Q: The target is a YlxP-like protein from Clostridiaceae: MVIAFGVFHLKLHEAHSLKEKRSVTQSLIHRIRNKFNASCSEVGLNDVIGDIEIGVCVVNSSKVVAEKQAAQIGEFIYNHAQAELIEERVELIYV

The starting minibinder is: MSDEELFERFIRVLVDDEEALEDFIKQIKEIGSSRVLWKILGFLSEAQDELSEDDPRYKRLQKSMKEIRELAEELEEEEEQ

Computed backbone of the complex, before any changes:
């Protein structure tokens, strides 16, 4: 079994409050959960207005499928997040 | 940081995020591997040990752990056939 665990760091340039930042973050998390068979949560920088750090976990028996889904999630974030994706790290965990 | 350490940090995040935990458990159950289920149960058990029994998160973890344990035992019985 393979777990693709991705951490995505986004810069939110126009948010002026934690409430506004959290609204953008939750919208993104819910869209990822709805579009992909993935587990997704904010994993850091929770109280930092201008930054979002999201963790995404995709579990599959196939390495190729897990990597492809992780890449598709990264592409979705890049194209559809209301924030700038500035760093992406994907790790494979063999269980 | 090892891959296992990174995954353990994600498991701790699931303690606070019920929807993410439910999604994770669904994925793990769909894999259908008793070995994987027992390993995941171990990680969840460690996370649960850090919580008091009065914590709502304790009971949520206990529910997920029960689901995993029951499936792992069922799969092992089928393998013994």
């Amino acid at each position: 079994m393979v777990i693709a665990f991705g951490v995505f760091h986004l810069k939110l340039h126009e948010a002026h409050s934690l409430k506004e930042k959290r609204s953008v973050t939750q919208s993104l998390i819910h869209r990822i959960r709805n579009k992909f068979n993935a587990s997704c949560s904010e994993v850091g920088l929770n109280d930092v207005i201008g930054d979002i750090e999201i963790g995404v976990c995709v579990v599959n028996s196939s390495k190729v499928v897990a990597e492809k889904q992780a890449a598709q999630i990264g592409e979705f974030i890049y194209n559809h997040a209301q924030a700038e994706l500035i760093e992406e790290r994907v790790e494979l965990i063999y269980v | 940081m090892s891959d296992e350490e990174l995954f353990e940090r994600f498991i701790r995040v699931l303690v606070d995020d019920e929807e993410a935990l439910e999604d994770f458990i669904k994925q793990i159950k769909e894999i259908g591997s008793s070995r994987v289920l027992w390993k995941i149960l171990g990680f969840l058990s460690e996370a649960q040990d850090e919580l008091s029994e009065d914590d709502p998160r304790y009971k949520r973890l206990q529910k997920s752990m029960k689901e995993i344990r029951e499936l792992a035992e069922e799969l092992e019985e089928e393998e013994e056939q």

A: All structures and outcomes here are computed rather than measured, so read every effect on binding as a prediction.

Q: Do the binder mutations Phe7Glu, Gln27His and Arg35Phe together compromise recognition of the target?

A: The starting design has no reliable placement on the target, so the original contacts are unknown. Yes, predicted recognition is compromised. The variant cannot be placed reliably either, and no single mutation can be blamed.

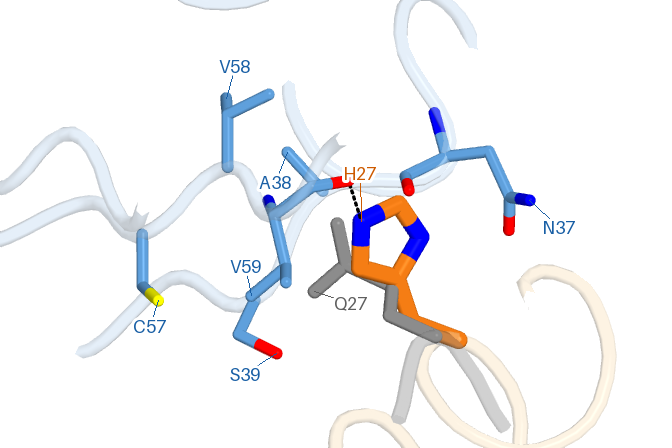
Gln27His is shown near target Ser39, Cys57 and Val59, with the old side chain gray, the new one orange and target residues blue. The close-ups each come from a single predicted structure, whose polar contacts are dashed; the text follows the consensus of the predictions, so the two can differ.

Q: I need a binder at least as good as the baseline, still the starting design. Does Gln27Val clear that bar?

A: No, it is predicted to fall short. Valine generally suits helices poorly, but the docking remains too uncertain for contacts to explain the result.

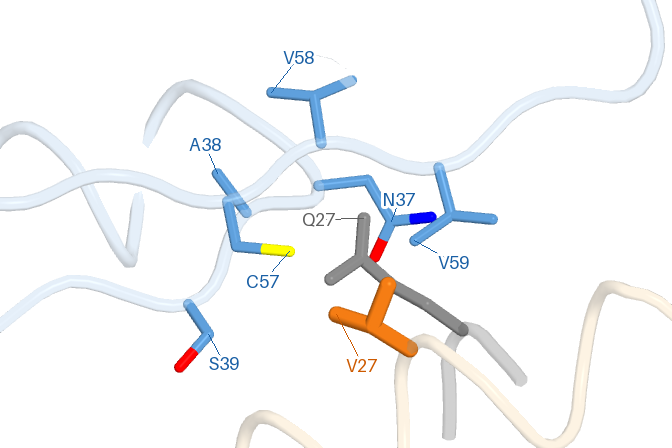
Gln27Val is shown near target Asn37, Ser39 and Val59.

Q: Val13Ile, in the first helix, would impair recognition. True?

A: Not true; predicted recognition stays about steady. The extra carbon brings no settled binding mode, and the baseline stands.

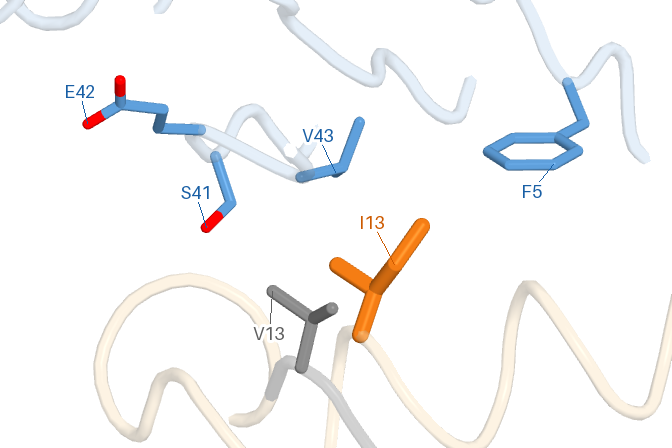
Val13Ile is shown near target Phe5, Ser41 and Val43.

Q: Does Phe10Leu, in the same helix, compromise recognition?

A: No, predicted recognition improves greatly, and this becomes the baseline. The binder now docks convincingly, with Leu10 against target Ile3 and Cys57. A smaller, flexible hydrophobic side chain probably fits these strands better than a rigid ring.

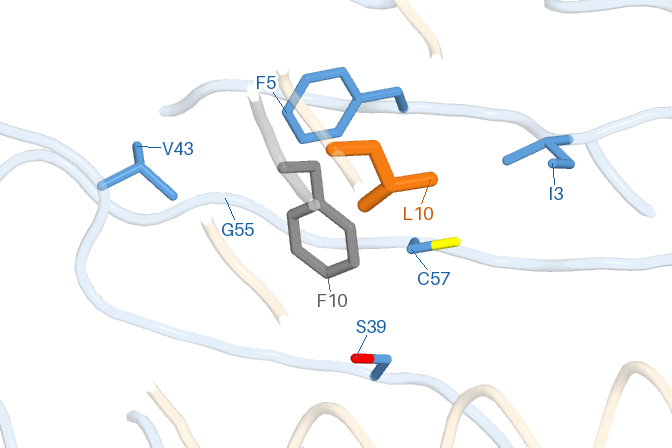
Phe10Leu is shown with target Ile3, Phe5 and Cys57.

Q: Binder Val13 now rests on target Val43. Does Val13Phe at least match the baseline?

A: Yes, it is predicted to surpass it and is kept. The ring spans target Phe5, Ser39, Cys40, Ser41, Val43, Gly55 and Cys57, plausibly filling the space left by glycine's missing side chain. Binder Gln27 and the Phe24 backbone also gain hydrogen bonds to target Ser39, though some packing elsewhere is lost.

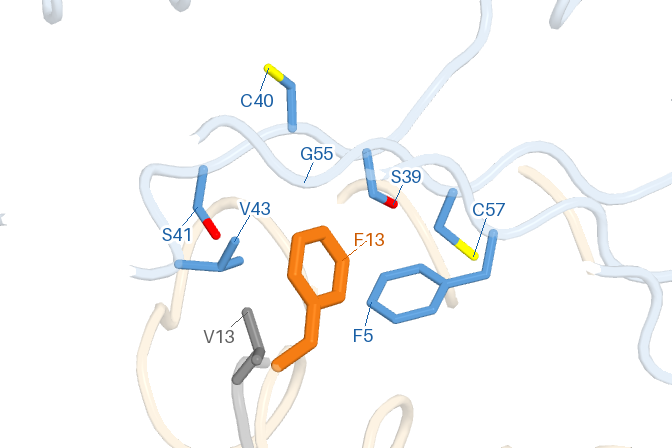
Val13Phe is shown with target Phe5, Val43, Gly55 and Cys57.

Q: Binder Ile28, in the second helix, only grazes target Val59. Ile28Thr would impair recognition. True?

A: True, recognition is expected to be impaired. Threonine actually packs more closely against target Val59, so the contacts do not explain the loss. Ile28 stays.

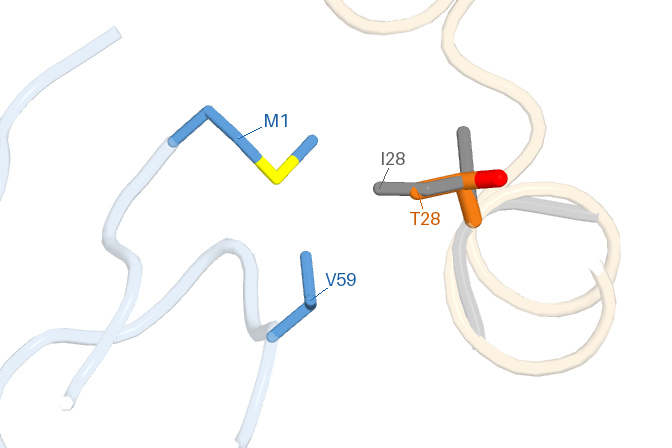
Ile28Thr is shown with target Met1 and Val59.

Q: Binder Glu19, also in that helix, lies against target Arg33 and forms a salt bridge with it. Does Glu19Pro compromise recognition?

A: Yes, predicted recognition is compromised. Proline hardly reaches that arginine and lacks the backbone hydrogen used in helical bonding, so lost packing or local strain could be responsible.

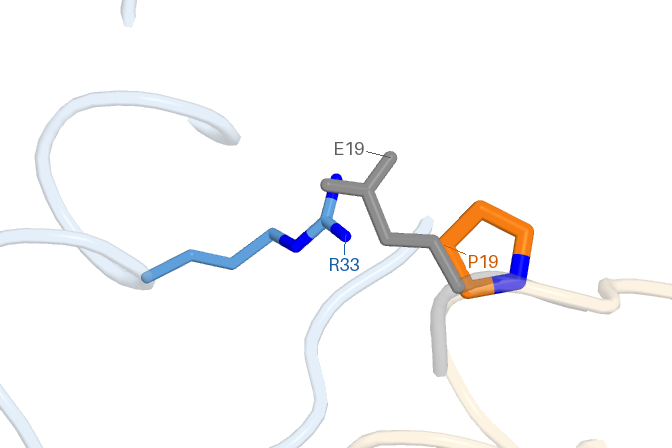
Glu19Pro is shown with target Arg33.

Q: Binder Arg9 touches target Phe5, binder Phe13 covers the patch around target Gly55, and binder Arg35 hydrogen-bonds to the backbone of target Val95. Does combining Arg9Ser, Phe13Ile and Arg35Phe clear the bar?

A: No, it is predicted to fall far short. Ser9 and Phe35 make no lasting contact, Ile13 retains only target Phe5 and Val43, and binder Phe24 and Gln27 lose their bonds to target Ser39. Removing the ring at 13 probably contributes, but the mutations are not separated.

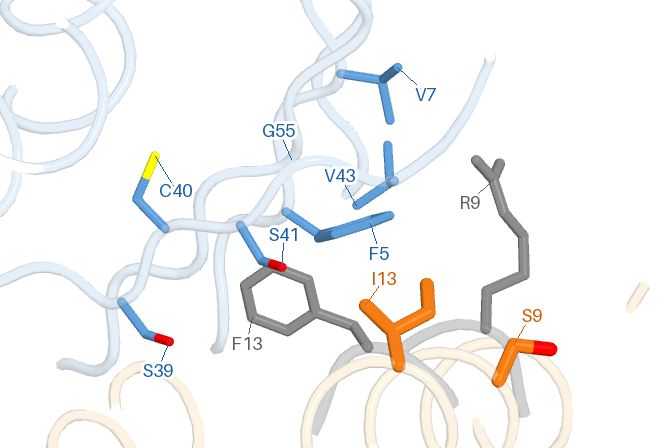
Phe13Ile and Arg9Ser are shown with target Phe5, Val7, Ser39 and Val43.

Q: Arg9His alone, changing the residue that lies on target Phe5, would impair recognition. True?

A: True, predicted recognition is severely impaired. Histidine only brushes that ring, while binder Phe13 loses target Cys57 and binder Gln27 loses target Ala38. Arginine's long side chain may supply reach that histidine lacks, and it stays.

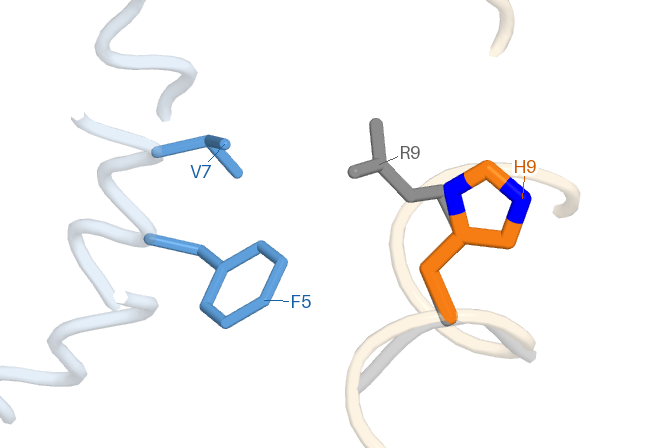
Arg9His is shown with target Phe5 and Val7.

Q: Binder Glu19 still has its packing and salt bridge with target Arg33. Does Glu19Gln compromise recognition?

A: No, predicted recognition improves, and the mutation joins the baseline. Glutamine keeps the packing without the salt bridge. Taken with proline's result, this suggests that a long, helix-friendly side chain matters more than charge, although the contacts do not explain the gain itself.

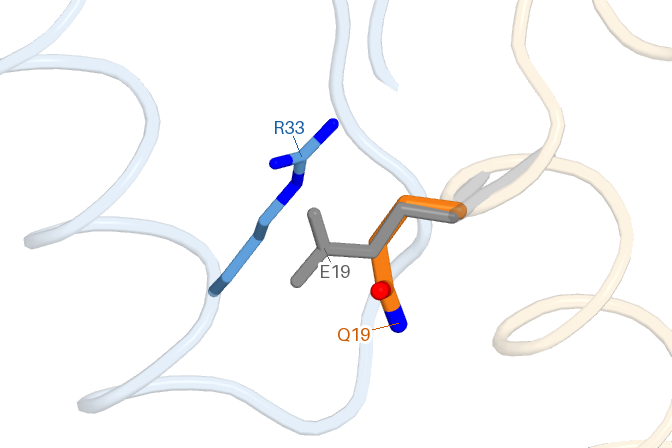
Glu19Gln is shown with target Arg33.

Q: Binder Val36, in the third helix, sits against target Met1 and Val95. Is Val36Leu at least as good as the baseline?

A: Yes, it is predicted to be better and is carried forward. Leucine touches the same residues, while binder Ile28 loses its packing with target Val59. Greater reach or leucine's stronger preference for helices may account for the gain.

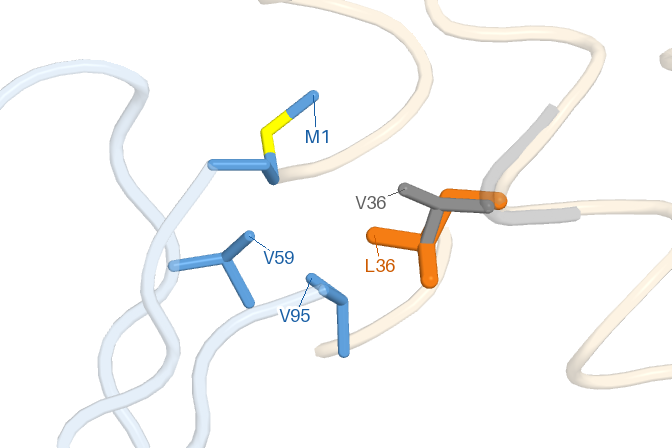
Val36Leu is shown with target Met1, Val59 and Val95.

Q: Binder Phe7 skims target Ile3, Ile93 and Val95, and binder Asp23 touches target Ser39. Binder Phe24 lies on target Ile3, Cys57 and Val59, its backbone bonded to Ser39. Phe7Ile, Asp23Glu and Phe24Leu together would impair recognition. True?

A: True, and the predicted loss is large. Glu23 gains a salt bridge to target Arg33 and a hydrogen bond to the target's Cys40 backbone. However, Leu24 keeps only target Val59, and Ile7 just brushes target Ile93. Losing the ring at 24 is a plausible cause, though it is not isolated.

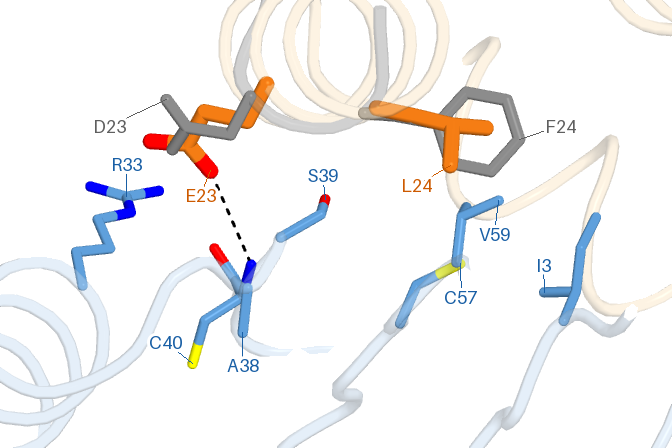
Phe24Leu and Asp23Glu are shown with target Ile3, Arg33, Ser39, Cys57 and Val59.

Q: Binder Gln27, in the second helix, touches target Asn37 and Val59 and hydrogen-bonds to target Ser39 and the backbone of Cys57 and Val59. Does Gln27Ile compromise recognition?

A: Yes, predicted recognition is badly compromised. Isoleucine contacts target Asn37, Ala38 and Val59 but cannot make those bonds, and binder Phe24 loses its backbone bond too. A side chain that branches close to the backbone probably cannot reach far enough to compensate through packing.

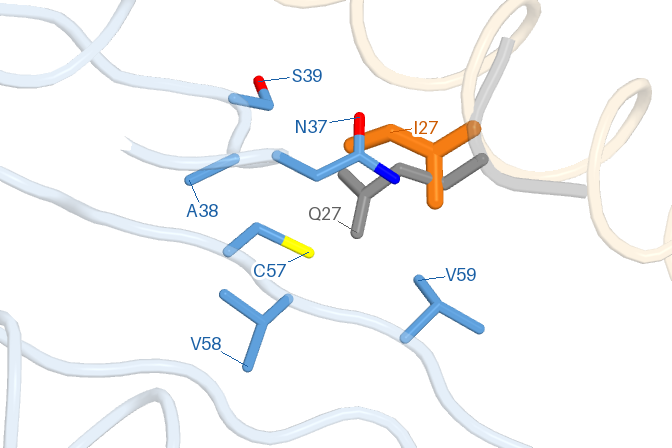
Gln27Ile is shown with target Asn37, Ala38, Ser39, Cys57 and Val59.

Q: Binder Arg35, in the third helix, bonds to the backbone of target Val95. Does Arg35Lys clear the bar?

A: Yes, it roughly matches the baseline in the predictions. Lysine makes no persistent contact, suggesting that the bond is dispensable. With no clear gain, Arg35 stays.

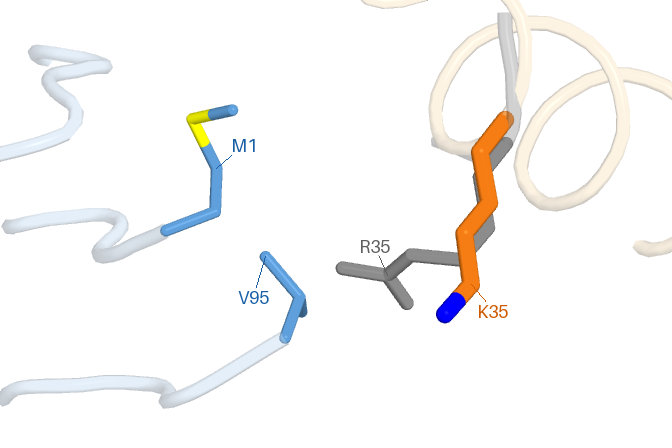
Arg35Lys is shown with target Met1 and Val95.

Q: Binder Leu6, in the first helix, touches target Glu91 and Ile93. The binder's loop residue Asp17 pairs with target Arg33 and touches target Ser41, while binder Phe43 has no stable contact. Leu6Lys, Asp17Ser and Phe43Arg together would impair recognition. True?

A: Not true; predicted recognition improves, and all three are kept. Lys6 preserves the packing and adds a salt bridge to target Glu91 and a hydrogen bond to the target's Leu92 backbone. Ser17 only grazes target Ser41, binder Asp23 takes over the bridge to target Arg33, and Arg43 stays off the interface. Lysine's hydrocarbon stem and charged tip seem well matched to this spot, but the credit belongs to the group.

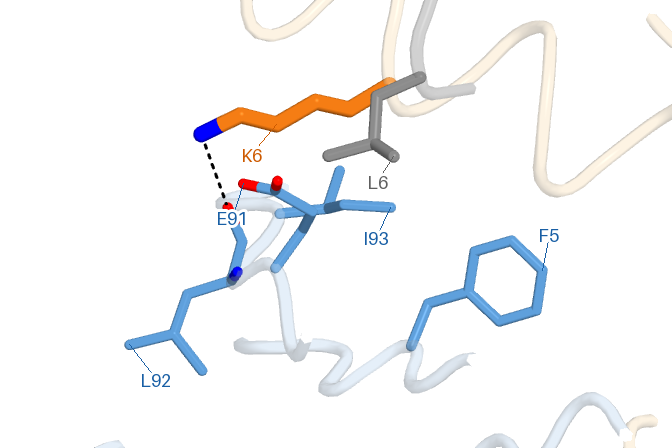
Leu6Lys is shown with target Glu91, Leu92 and Ile93.

Q: Binder Glu30 hydrogen-bonds to target Asn37, and binder Ile31 touches target Met1, Val59 and Asn60. Binder Leu36 rests on target Val95, which binder Lys39 scarcely reaches. Do Glu30Gln, Ile31Val, Leu36Gln and Lys39Ile together compromise recognition?

A: No, predicted recognition improves, giving a new baseline. Gln30 loses steady contact, and Val31 only skims target Val59 and Ser61. Gln36 lies against target Met1 and Val95 and bonds to the latter's backbone, Ile39 packs against target Val95, and binder Ile28 regains target Met1 and Val59. A closer fit around the target's chain ends may outweigh the losses, though no mutation is tested alone.

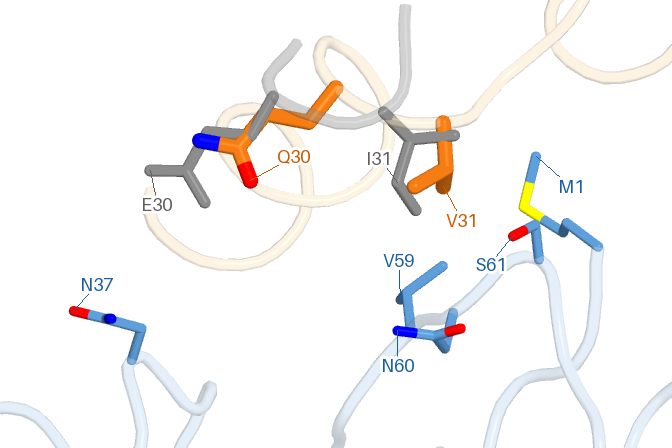
Ile31Val and Glu30Gln are shown with target Met1, Asn37, Val59, Asn60 and Ser61.

Q: Binder Gln27 retains its hydrogen bonds and now touches target Val58 and Val59. Does Gln27Met hold up against the baseline?

A: Yes, it is predicted to be about equal, so Gln27 stays. The bonds disappear, including the one from binder Phe24, but methionine lies along target Ala38, Ser39, Cys57, Val58 and Val59. Unlike isoleucine, a long, flexible side chain can apparently replace them with packing.

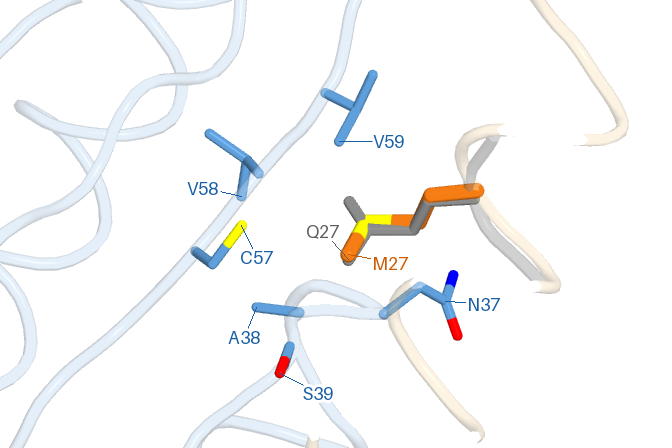
Gln27Met is shown with target Ala38, Ser39, Cys57, Val58 and Val59.

Q: Binder Ala20, in the second helix, bonds through its backbone to target Ser39. Ala20Leu would impair recognition. True?

A: True, recognition is expected to suffer. Leucine contacts target Ser39, Cys40 and Ser41, but binder Phe13 loses the first two and binder Leu10 loses target Cys57. The added bulk probably crowds its neighbours.

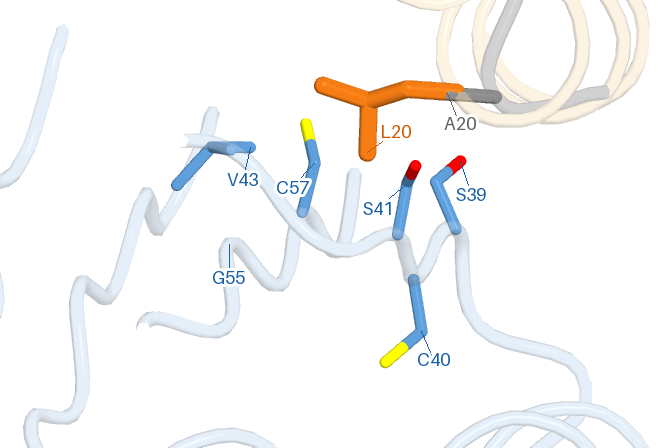
Ala20Leu is shown with target Ser39, Cys40, Ser41 and Cys57.

Q: Which design comes out best overall?

A: It carries Leu6Lys, Phe10Leu, Val13Phe, Asp17Ser, Glu19Gln, Glu30Gln, Ile31Val, Val36Gln, Lys39Ile and Phe43Arg. It has a confidently modelled interface and is predicted to bind far better than the start.

Its sequence is: MSDEEKFERLIRFLVDSEQALEDFIKQIKQVGSSRQLWIILGRLSEAQDELSEDDPRYKRLQKSMKEIRELAEELEEEEEQ

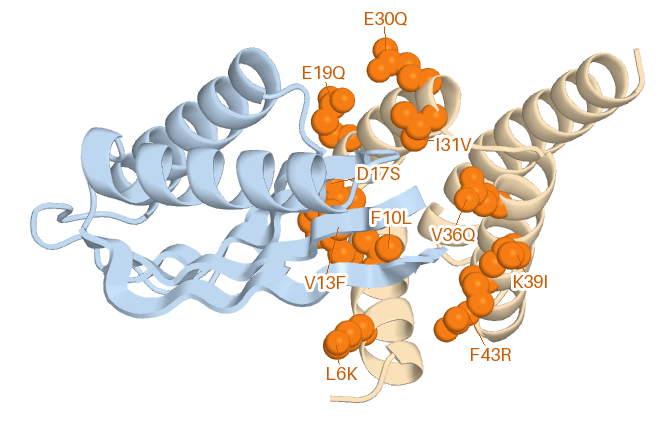
The final complex is shown with the target pale blue, the binder pale orange and side chains that differ from the start as orange spheres.

Q: What does this target want from a binder?

A: The predictions favor hydrophobic cover for the target's strands around Ile3, Phe5, Gly55, Cys57 and Val59, supplied by leucine at binder position 10, phenylalanine at 13 and probably 24, and isoleucine at 28. They also favor arginine at 9, a small residue at 20, and long, flexible glutamine or methionine at 27.

At the edges, they prefer binder Gln19 against target Arg33. With support only from grouped mutations, they also favor binder Lys6 beside target Glu91, and binder Gln36 and Ile39 on target Val95.

They argue against proline at 19, histidine at 9, threonine at 28, valine or isoleucine at 27, and extra bulk at 10 or 20. An added contact seems not to help when it displaces the central packing.